User: The target is a nucleotidyl transferase of the AbiEii/AbiGii toxin family, from an unclassified Caldicellulosiruptor.

Target sequence: MLSELFNKALLILDCAKIPEEEWTFGGGTALSLYFHHRESKDIDIFLTEAQYLPFLSPRLNEVAREIVDDYTEASNFVKLRFPEGEIDFVVAPYLTKDYCQIMEINGRKVRLETPEEIIVKKLFYRAENLKIRDIVDITIVYRERKNQVKTIFFIDLSKN

Starting minibinder, 63 residues: NDDDDHESMSERRKRAFRKWLRILEEFDGVESLEEIAEIFKKHFPTLGLKNFDVEAFIRLFRQ

Here is the predicted structure of the unmutated complex.
Amino acid sequence: MLSELFNKALLILDCAKIPEEEWTFGGGTALSLYFHHRESKDIDIFLTEAQYLPFLSPRLNEVAREIVDDYTEASNFVKLRFPEGEIDFVVAPYLTKDYCQIMEINGRKVRLETPEEIIVKKLFYRAENLKIRDIVDITIVYRERKNQVKTIFFIDLSKN
Amino acid sequence: NDDDDHESMSERRKRAFRKWLRILEEFDGVESLEEIAEIFKKHFPTLGLKNFDVEAFIRLFRQ
């Protein structure tokens, strides 16, 4: 069952006219769709094109303007804060080769990041600011996807 | 390259990545959440992180 916050993220992306192939659903909530391992409310949306970000801000996005007053924006993210959680639109490169799969969510074909991509992003981008929930996420992915994790880690190390 | 001895952010992340792999390999064959939490607690200082709350870790796993 998809949260209402994810539906708000979809409306905002549609308002900005961002095609489905230009973004992915990642982070802890996306991970919970694979493993159901913990409660997760925040919605993390990743893009590689920074030019999309202004059109996701309440300043320029009329759907976002109507539903949120509390937000932060920077050159590489727009964070929208709701009582039930946050929507984060983040510009960042994908870190693994096969970083997403298509999953149907609410009748929409969504590019859902793989468990491996999700935890590698946590390790590369949040390395010294990891939270307990990040540690839980890394743990479950290693336990459930050990060989895939080791393969990615070995490939990345061998680049040296 | 003669002009740059400074370690890049990419190289710092790769070093942290190798540390994490070593820690994760300690989970091989470990099924208990309590034991996994103790492994993390042991390594948190060496990762440059603050205190690890074992009870919060266990509480966040499925119910």

What is the site like?

Reply: It is mostly helical, with hydrophobic side chains among charged ones, and includes the target loop H36 to E39. Residues numbered above 63 are always the target's. All structures and binding effects here come from computation, not measurement.

User: With the starting design as the reference, what does W20F do?

Reply: W20, in binder helix 1, rests on target L123, L130 and I135. The substitution is predicted to weaken binding. F20 keeps only L123, so in this setting the smaller ring seems to cover less of the patch.

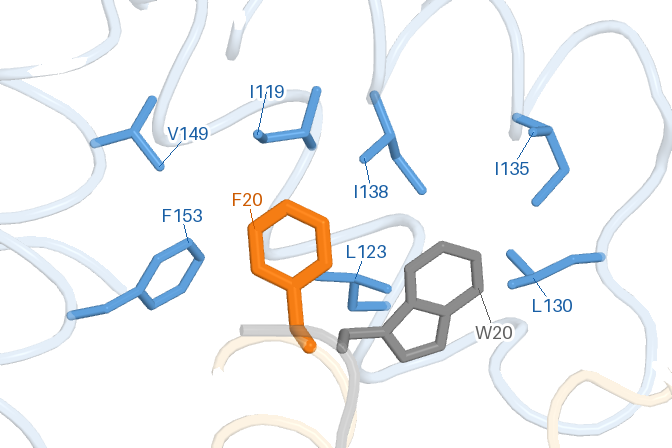
W20F near target L123, L130 and I135, with the old side chain gray, the new one orange and target residues blue. These views use one predicted model apiece and draw its polar contacts as dashes; the description keeps to bonds found in a majority of the models.

User: What about A16G, F17M and D28V?

Reply: In helix 1, A16 grazes target A127, and F17 lies against L123, F124, F153 and D156. Binder loop residue D28 hydrogen-bonds to Y142 and forms salt bridges with K146 and K150. This mutant is predicted to bind worse. Its placement is too uncertain to reveal which change matters.

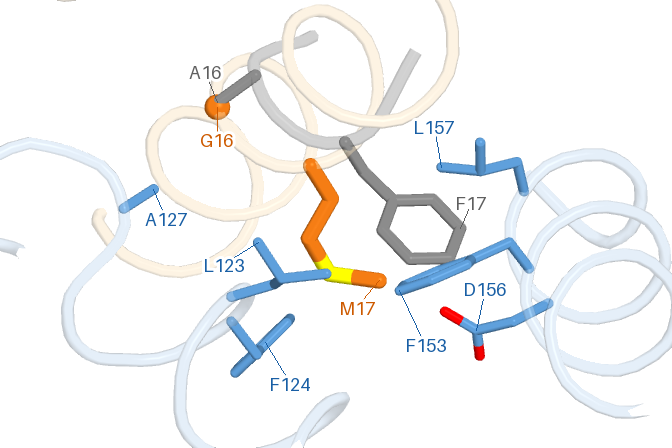
F17M and A16G beside target L123, F124, A127 and F153.

User: And F17K alone?

Reply: It replaces that same ring between target L123 and F153, and is predicted to weaken binding greatly. No reliable pose emerges, but a charge probably suits this largely hydrophobic patch poorly.

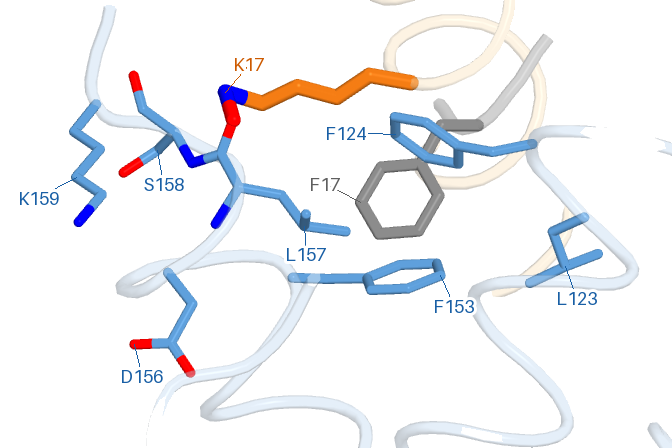
F17K among target L123, F124, F153 and D156.

User: How do K14R, F17L, F57I and F61Y fare?

Reply: Near F17's patch, binder K14 hydrogen-bonds to target N160. F57 in helix 3 and F61 just beyond it both cover V136 and T139. Predicted binding is weaker, with no trustworthy pose. Removing three aromatic rings may cost packing, though their effects cannot be separated.

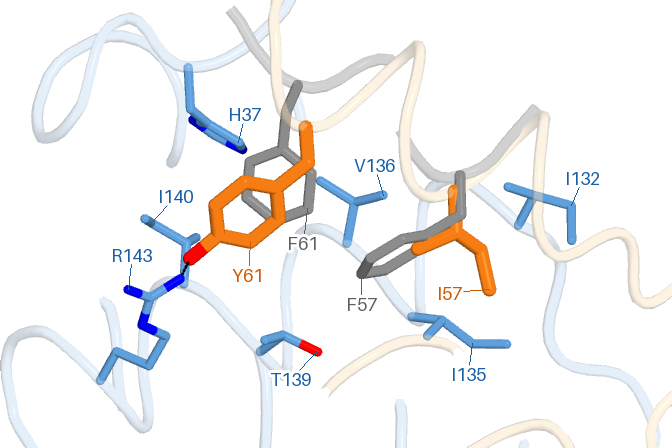
F61Y and F57I by target I135, V136, T139 and I140.

User: What happens with R62I?

Reply: Binder R62, in the tail, hydrogen-bonds to the backbones of target H36 and H37. Predicted binding is about unchanged, so the reference stays. Isoleucine keeps the backbone bond to target H37 and trades target H36 for R38 and E39, apparently an even exchange.

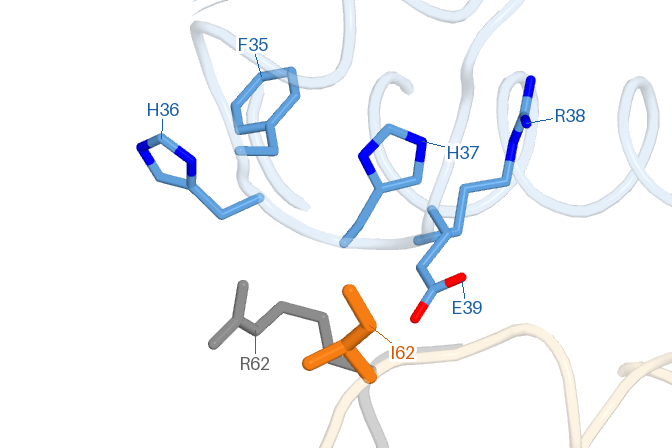
R62I alongside target H36, H37, R38 and E39.

User: What about L24F, N51L and A56E?

Reply: L24 in helix 1 touches target I138 and Y142, loop residue N51 has no lasting contact, and A56 in helix 3 brushes I132. The mutant is predicted to bind better and becomes the reference. F24 additionally reaches F153, E56 settles against I132, and L51 skims it. Binder R13 also gains a salt bridge with D156. Fuller packing may explain the gain, but no substitution is isolated.

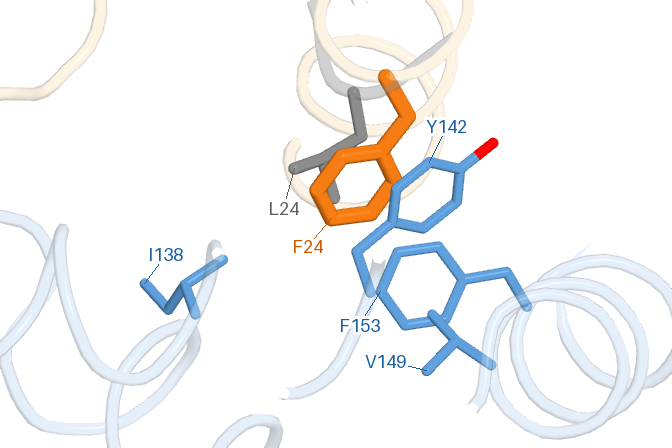
L24F amid target I138, Y142, V149 and F153.

User: And R13K, F52K, E56R and Q63N?

Reply: R13 in helix 1 contacts target F124 and D156, loop residue F52 covers I132 and I135, and E56 meets I132. Terminal Q63 grazes target R38 and E39. Together the substitutions are predicted to weaken binding. K13 keeps the salt bridge, but K52 and N63 disengage and R56 hardly reaches I132. Uncovering that hydrophobic spot is a plausible cause.

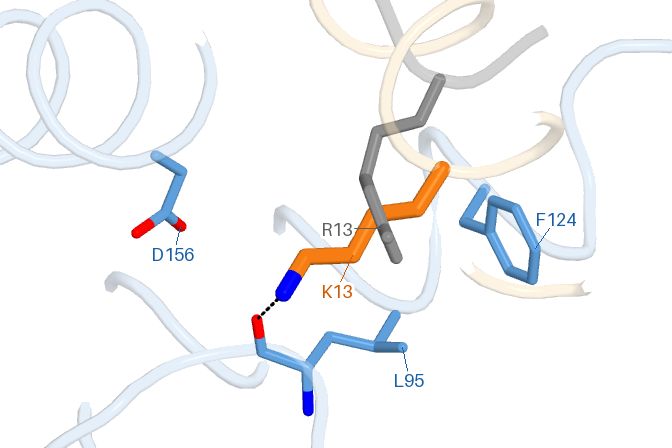
R13K near target L95, F124 and D156.

User: What do W20F, F40L, V54P and R62I do together?

Reply: W20 now touches target L123, I135 and I138, and F40 in helix 2 touches I135. Binder V54 and R62 have no stable contact here. This combination is predicted to strengthen binding and becomes the reference. F20 adds L130, L40 keeps I135, and P54 stays clear. I62 forms a backbone bond to target H37 and leans on target R38. In the starting design, W20F alone is unfavorable and R62I neutral, so either context changes their effects or the other substitutions supply the gain.

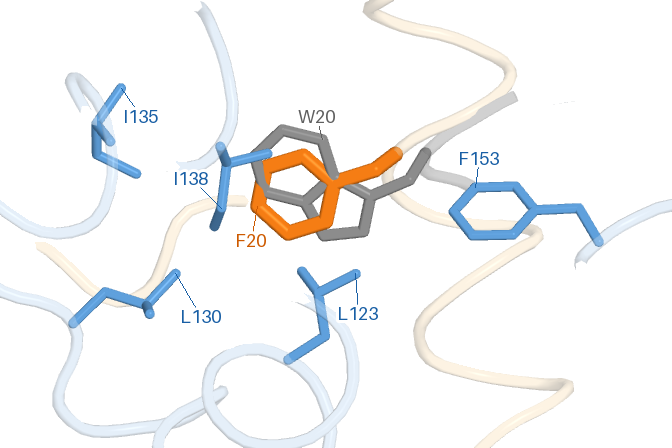
W20F among target L123, L130, I135 and I138.

User: How about K14L?

Reply: K14, in helix 1, lies on target L157 and hydrogen-bonds to the K159 backbone. Predicted binding holds level, and the substitution is not kept. Leucine meets F124 and D156 instead, perhaps offsetting the lost bond.

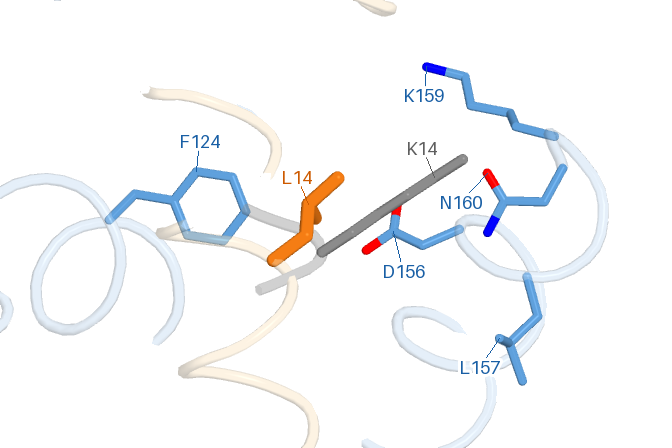
K14L with target F124, D156, L157 and K159.

User: And K19T?

Reply: K19, also in helix 1, only brushes target E128. The mutant is predicted to bind better, making it the reference. T19 has no persistent contact, while binder L21 gains K150 and F24 gains V149. Other contacts fade, so the cause is unclear and may be indirect.

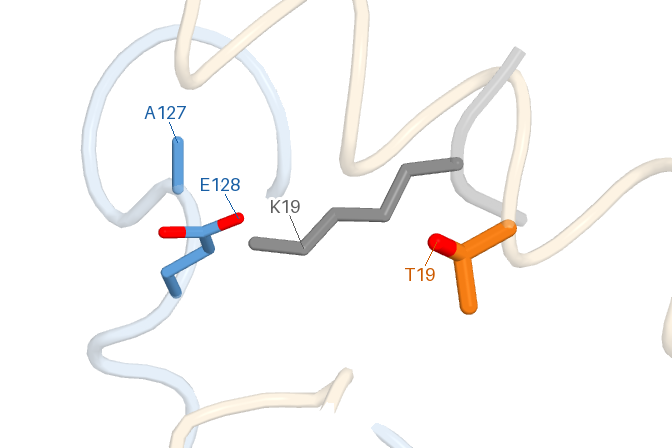
K19T near target A127 and E128.

User: What about L21I, F24W, T46G and F57A?

Reply: L21 touches target K150, F153 and F154, and F24 sits among I138, Y142, V149 and F153. T46 in helix 2 grazes E128, while F57 spans I132, I135, V136 and T139. Much weaker binding is predicted. The binder shifts, with W24 reaching new neighbors, I21 keeping only F153 and A57 scarcely meeting I132. The bulky tryptophan may displace the binder while alanine leaves a gap.

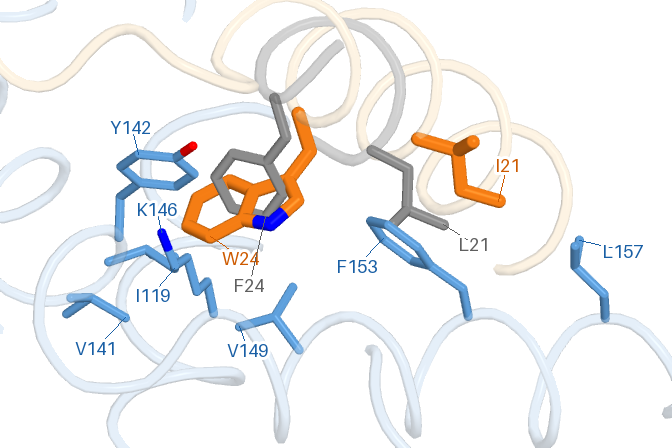
F24W and L21I near target Y142, V149 and F153, with the old binder overlaid on the mutant's pose.

User: What does G48N do?

Reply: G48, in the loop after helix 2, lightly touches target E128. This mutant is predicted to bind far worse. N48 touches E128 just as lightly, and binder F24 loses F153, which explains little. Possibly the loop needs a backbone shape that glycine adopts most easily.

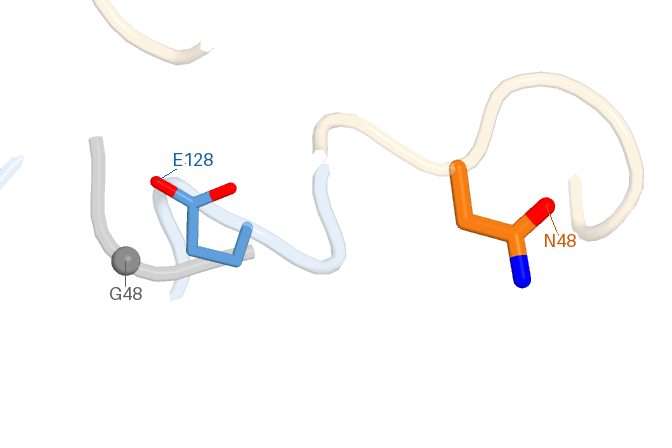
G48N beside target E128, with the old binder overlaid on the mutant's pose.

User: And F17K, T46I and L51K?

Reply: F17 contacts target L123, F153, D156 and L157, T46 skims E128, and L51 has no regular partner. The set is predicted to weaken binding. K17 merely grazes F153, I46 and K51 make no lasting contact, and binder F24 loses V149 and F153. Losing the F17 ring probably contributes, given the result for F17K alone.

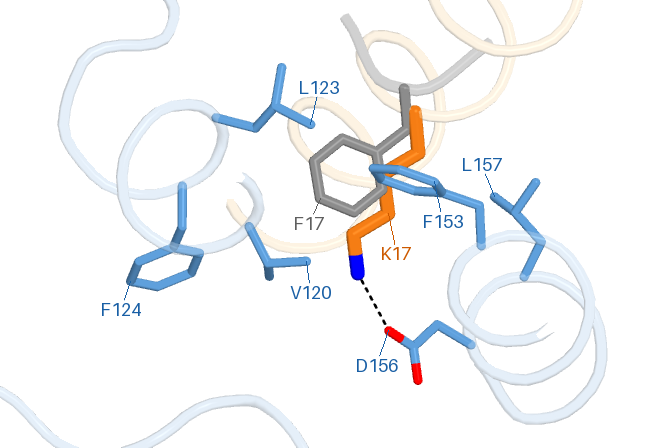
F17K with target L123, F153, D156 and L157.

User: How do S10Q, E25Y, D28M and I36Q fare?

Reply: In helix 1, S10 brushes target N160 and E25 has no firm contact. D28 bonds with Y142, K146 and K150, and binder I36 in helix 2 rests on R143. Binding is predicted to weaken sharply, and the pose is uncertain. Methionine cannot form aspartate's salt bridges, which may be part of the reason.

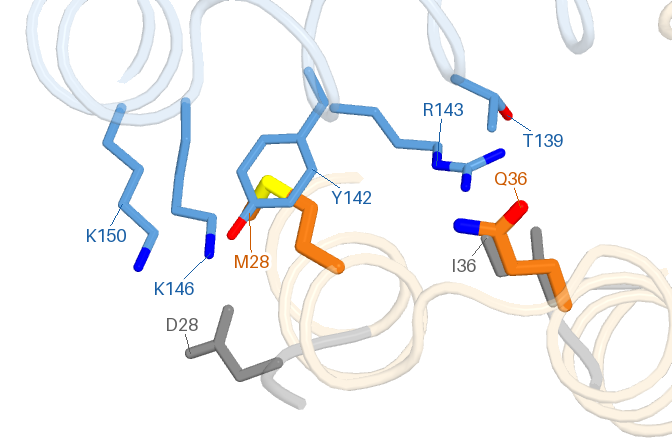
D28M and I36Q near target Y142, R143, K146 and K150, with the mutant overlaid on the reference pose.

User: What about M9Q, R13H, A16E and E25M?

Reply: All lie in helix 1. M9 grazes target F124, R13 rests on it, A16 skims L123 and A127, and E25 is unengaged. Predicted binding barely moves, so the reference stands. Q9 loses contact and H13 keeps F124. M25 gains K150 while E16 approaches the like-charged E128, effects that may cancel.

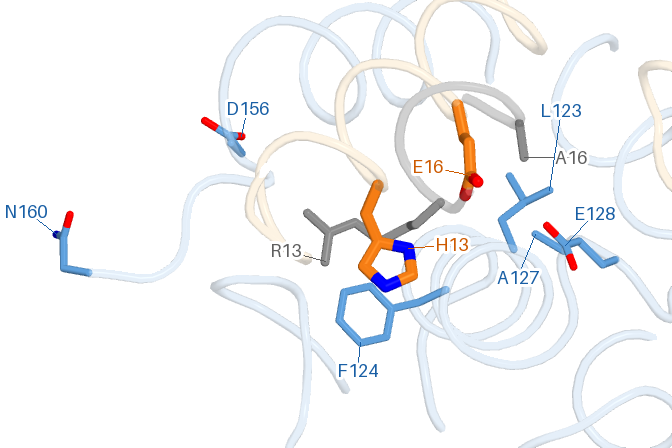
R13H and A16E by target L123, F124, A127 and E128.

User: And I58V?

Reply: I58, in helix 3, has no sustained target contact. The mutant is predicted to bind about equally and is not kept. Valine also stays off the target, which probably explains the tolerance.

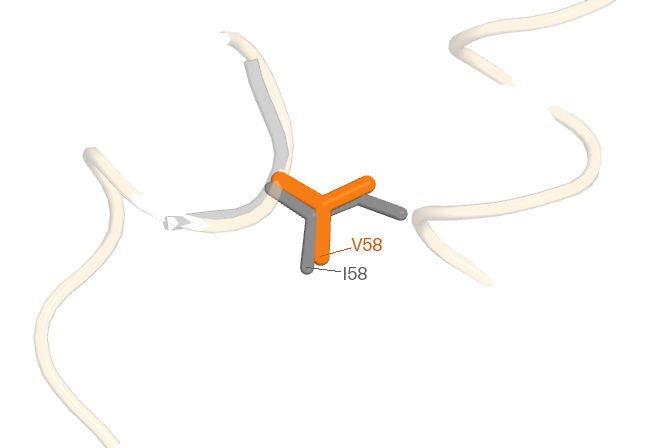
I58V, with no target residue near enough to draw.

User: What do R13L, L21R and I62M do?

Reply: R13 touches target F124, L21 covers K150, F153 and F154, and I62 lies along target H37 and R38. The mutant is predicted to bind much worse. L13 adds L123 and M62 preserves the loop contacts, but R21 retains only F154. A positive charge beside K150 and two aromatic rings is the likeliest cause, though it is not isolated.

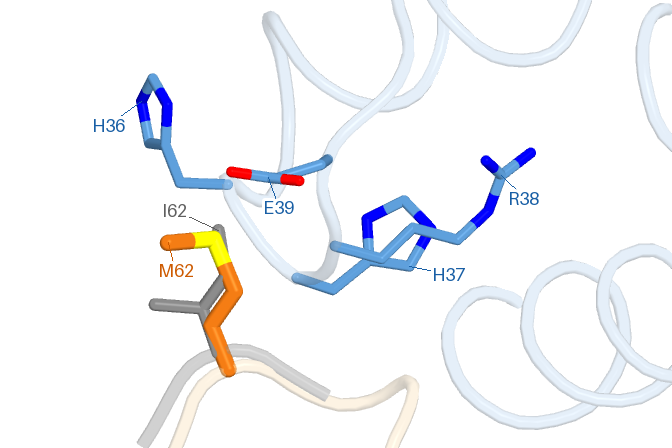
I62M alongside target H36, H37, R38 and E39.

User: Which design is best overall?

Reply: It carries K19T, W20F, L24F, F40L, N51L, V54P, A56E and R62I, and is predicted to bind far better than the start, with a confidently modelled interface.

Final sequence: NDDDDHESMSERRKRAFRTFLRIFEEFDGVESLEEIAEILKKHFPTLGLKLFDPEEFIRLFIQ

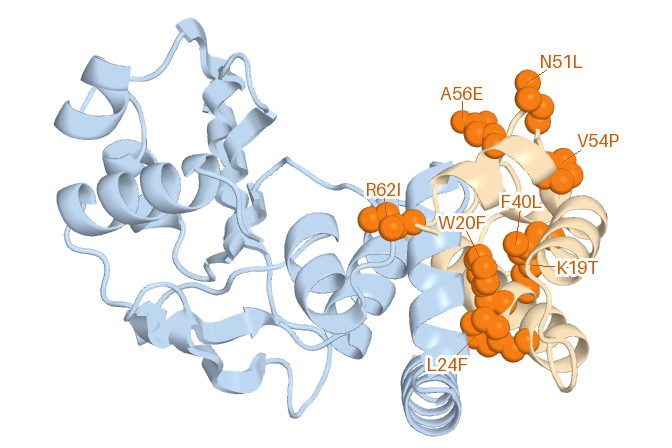
The whole final complex, with the target pale blue, the binder pale orange and side chains that differ from the start as orange spheres.

User: What does this target want from a binder?

Reply: The predictions favor a hydrophobic face on helix 1, with phenylalanine at 17, 20 and 24 and leucine at 21, covering target L123, I138, Y142 and F153. F20 is favored only alongside other substitutions. Binder F52, F57, L60 and F61 supply large nonpolar side chains for the stretch from target I132 to I140. At the edges, the models favor aspartate at 28, facing Y142, K146 and K150, and a backbone bond from 62 to target H37, which several side chains allow.

The predictions argue most directly against lysine at 17 and asparagine in place of G48. Less certainly, because the evidence comes from combined substitutions, they disfavor positive charge at 21 or 52, tryptophan at 24, a nonpolar residue at 28 and a smaller side chain at 57.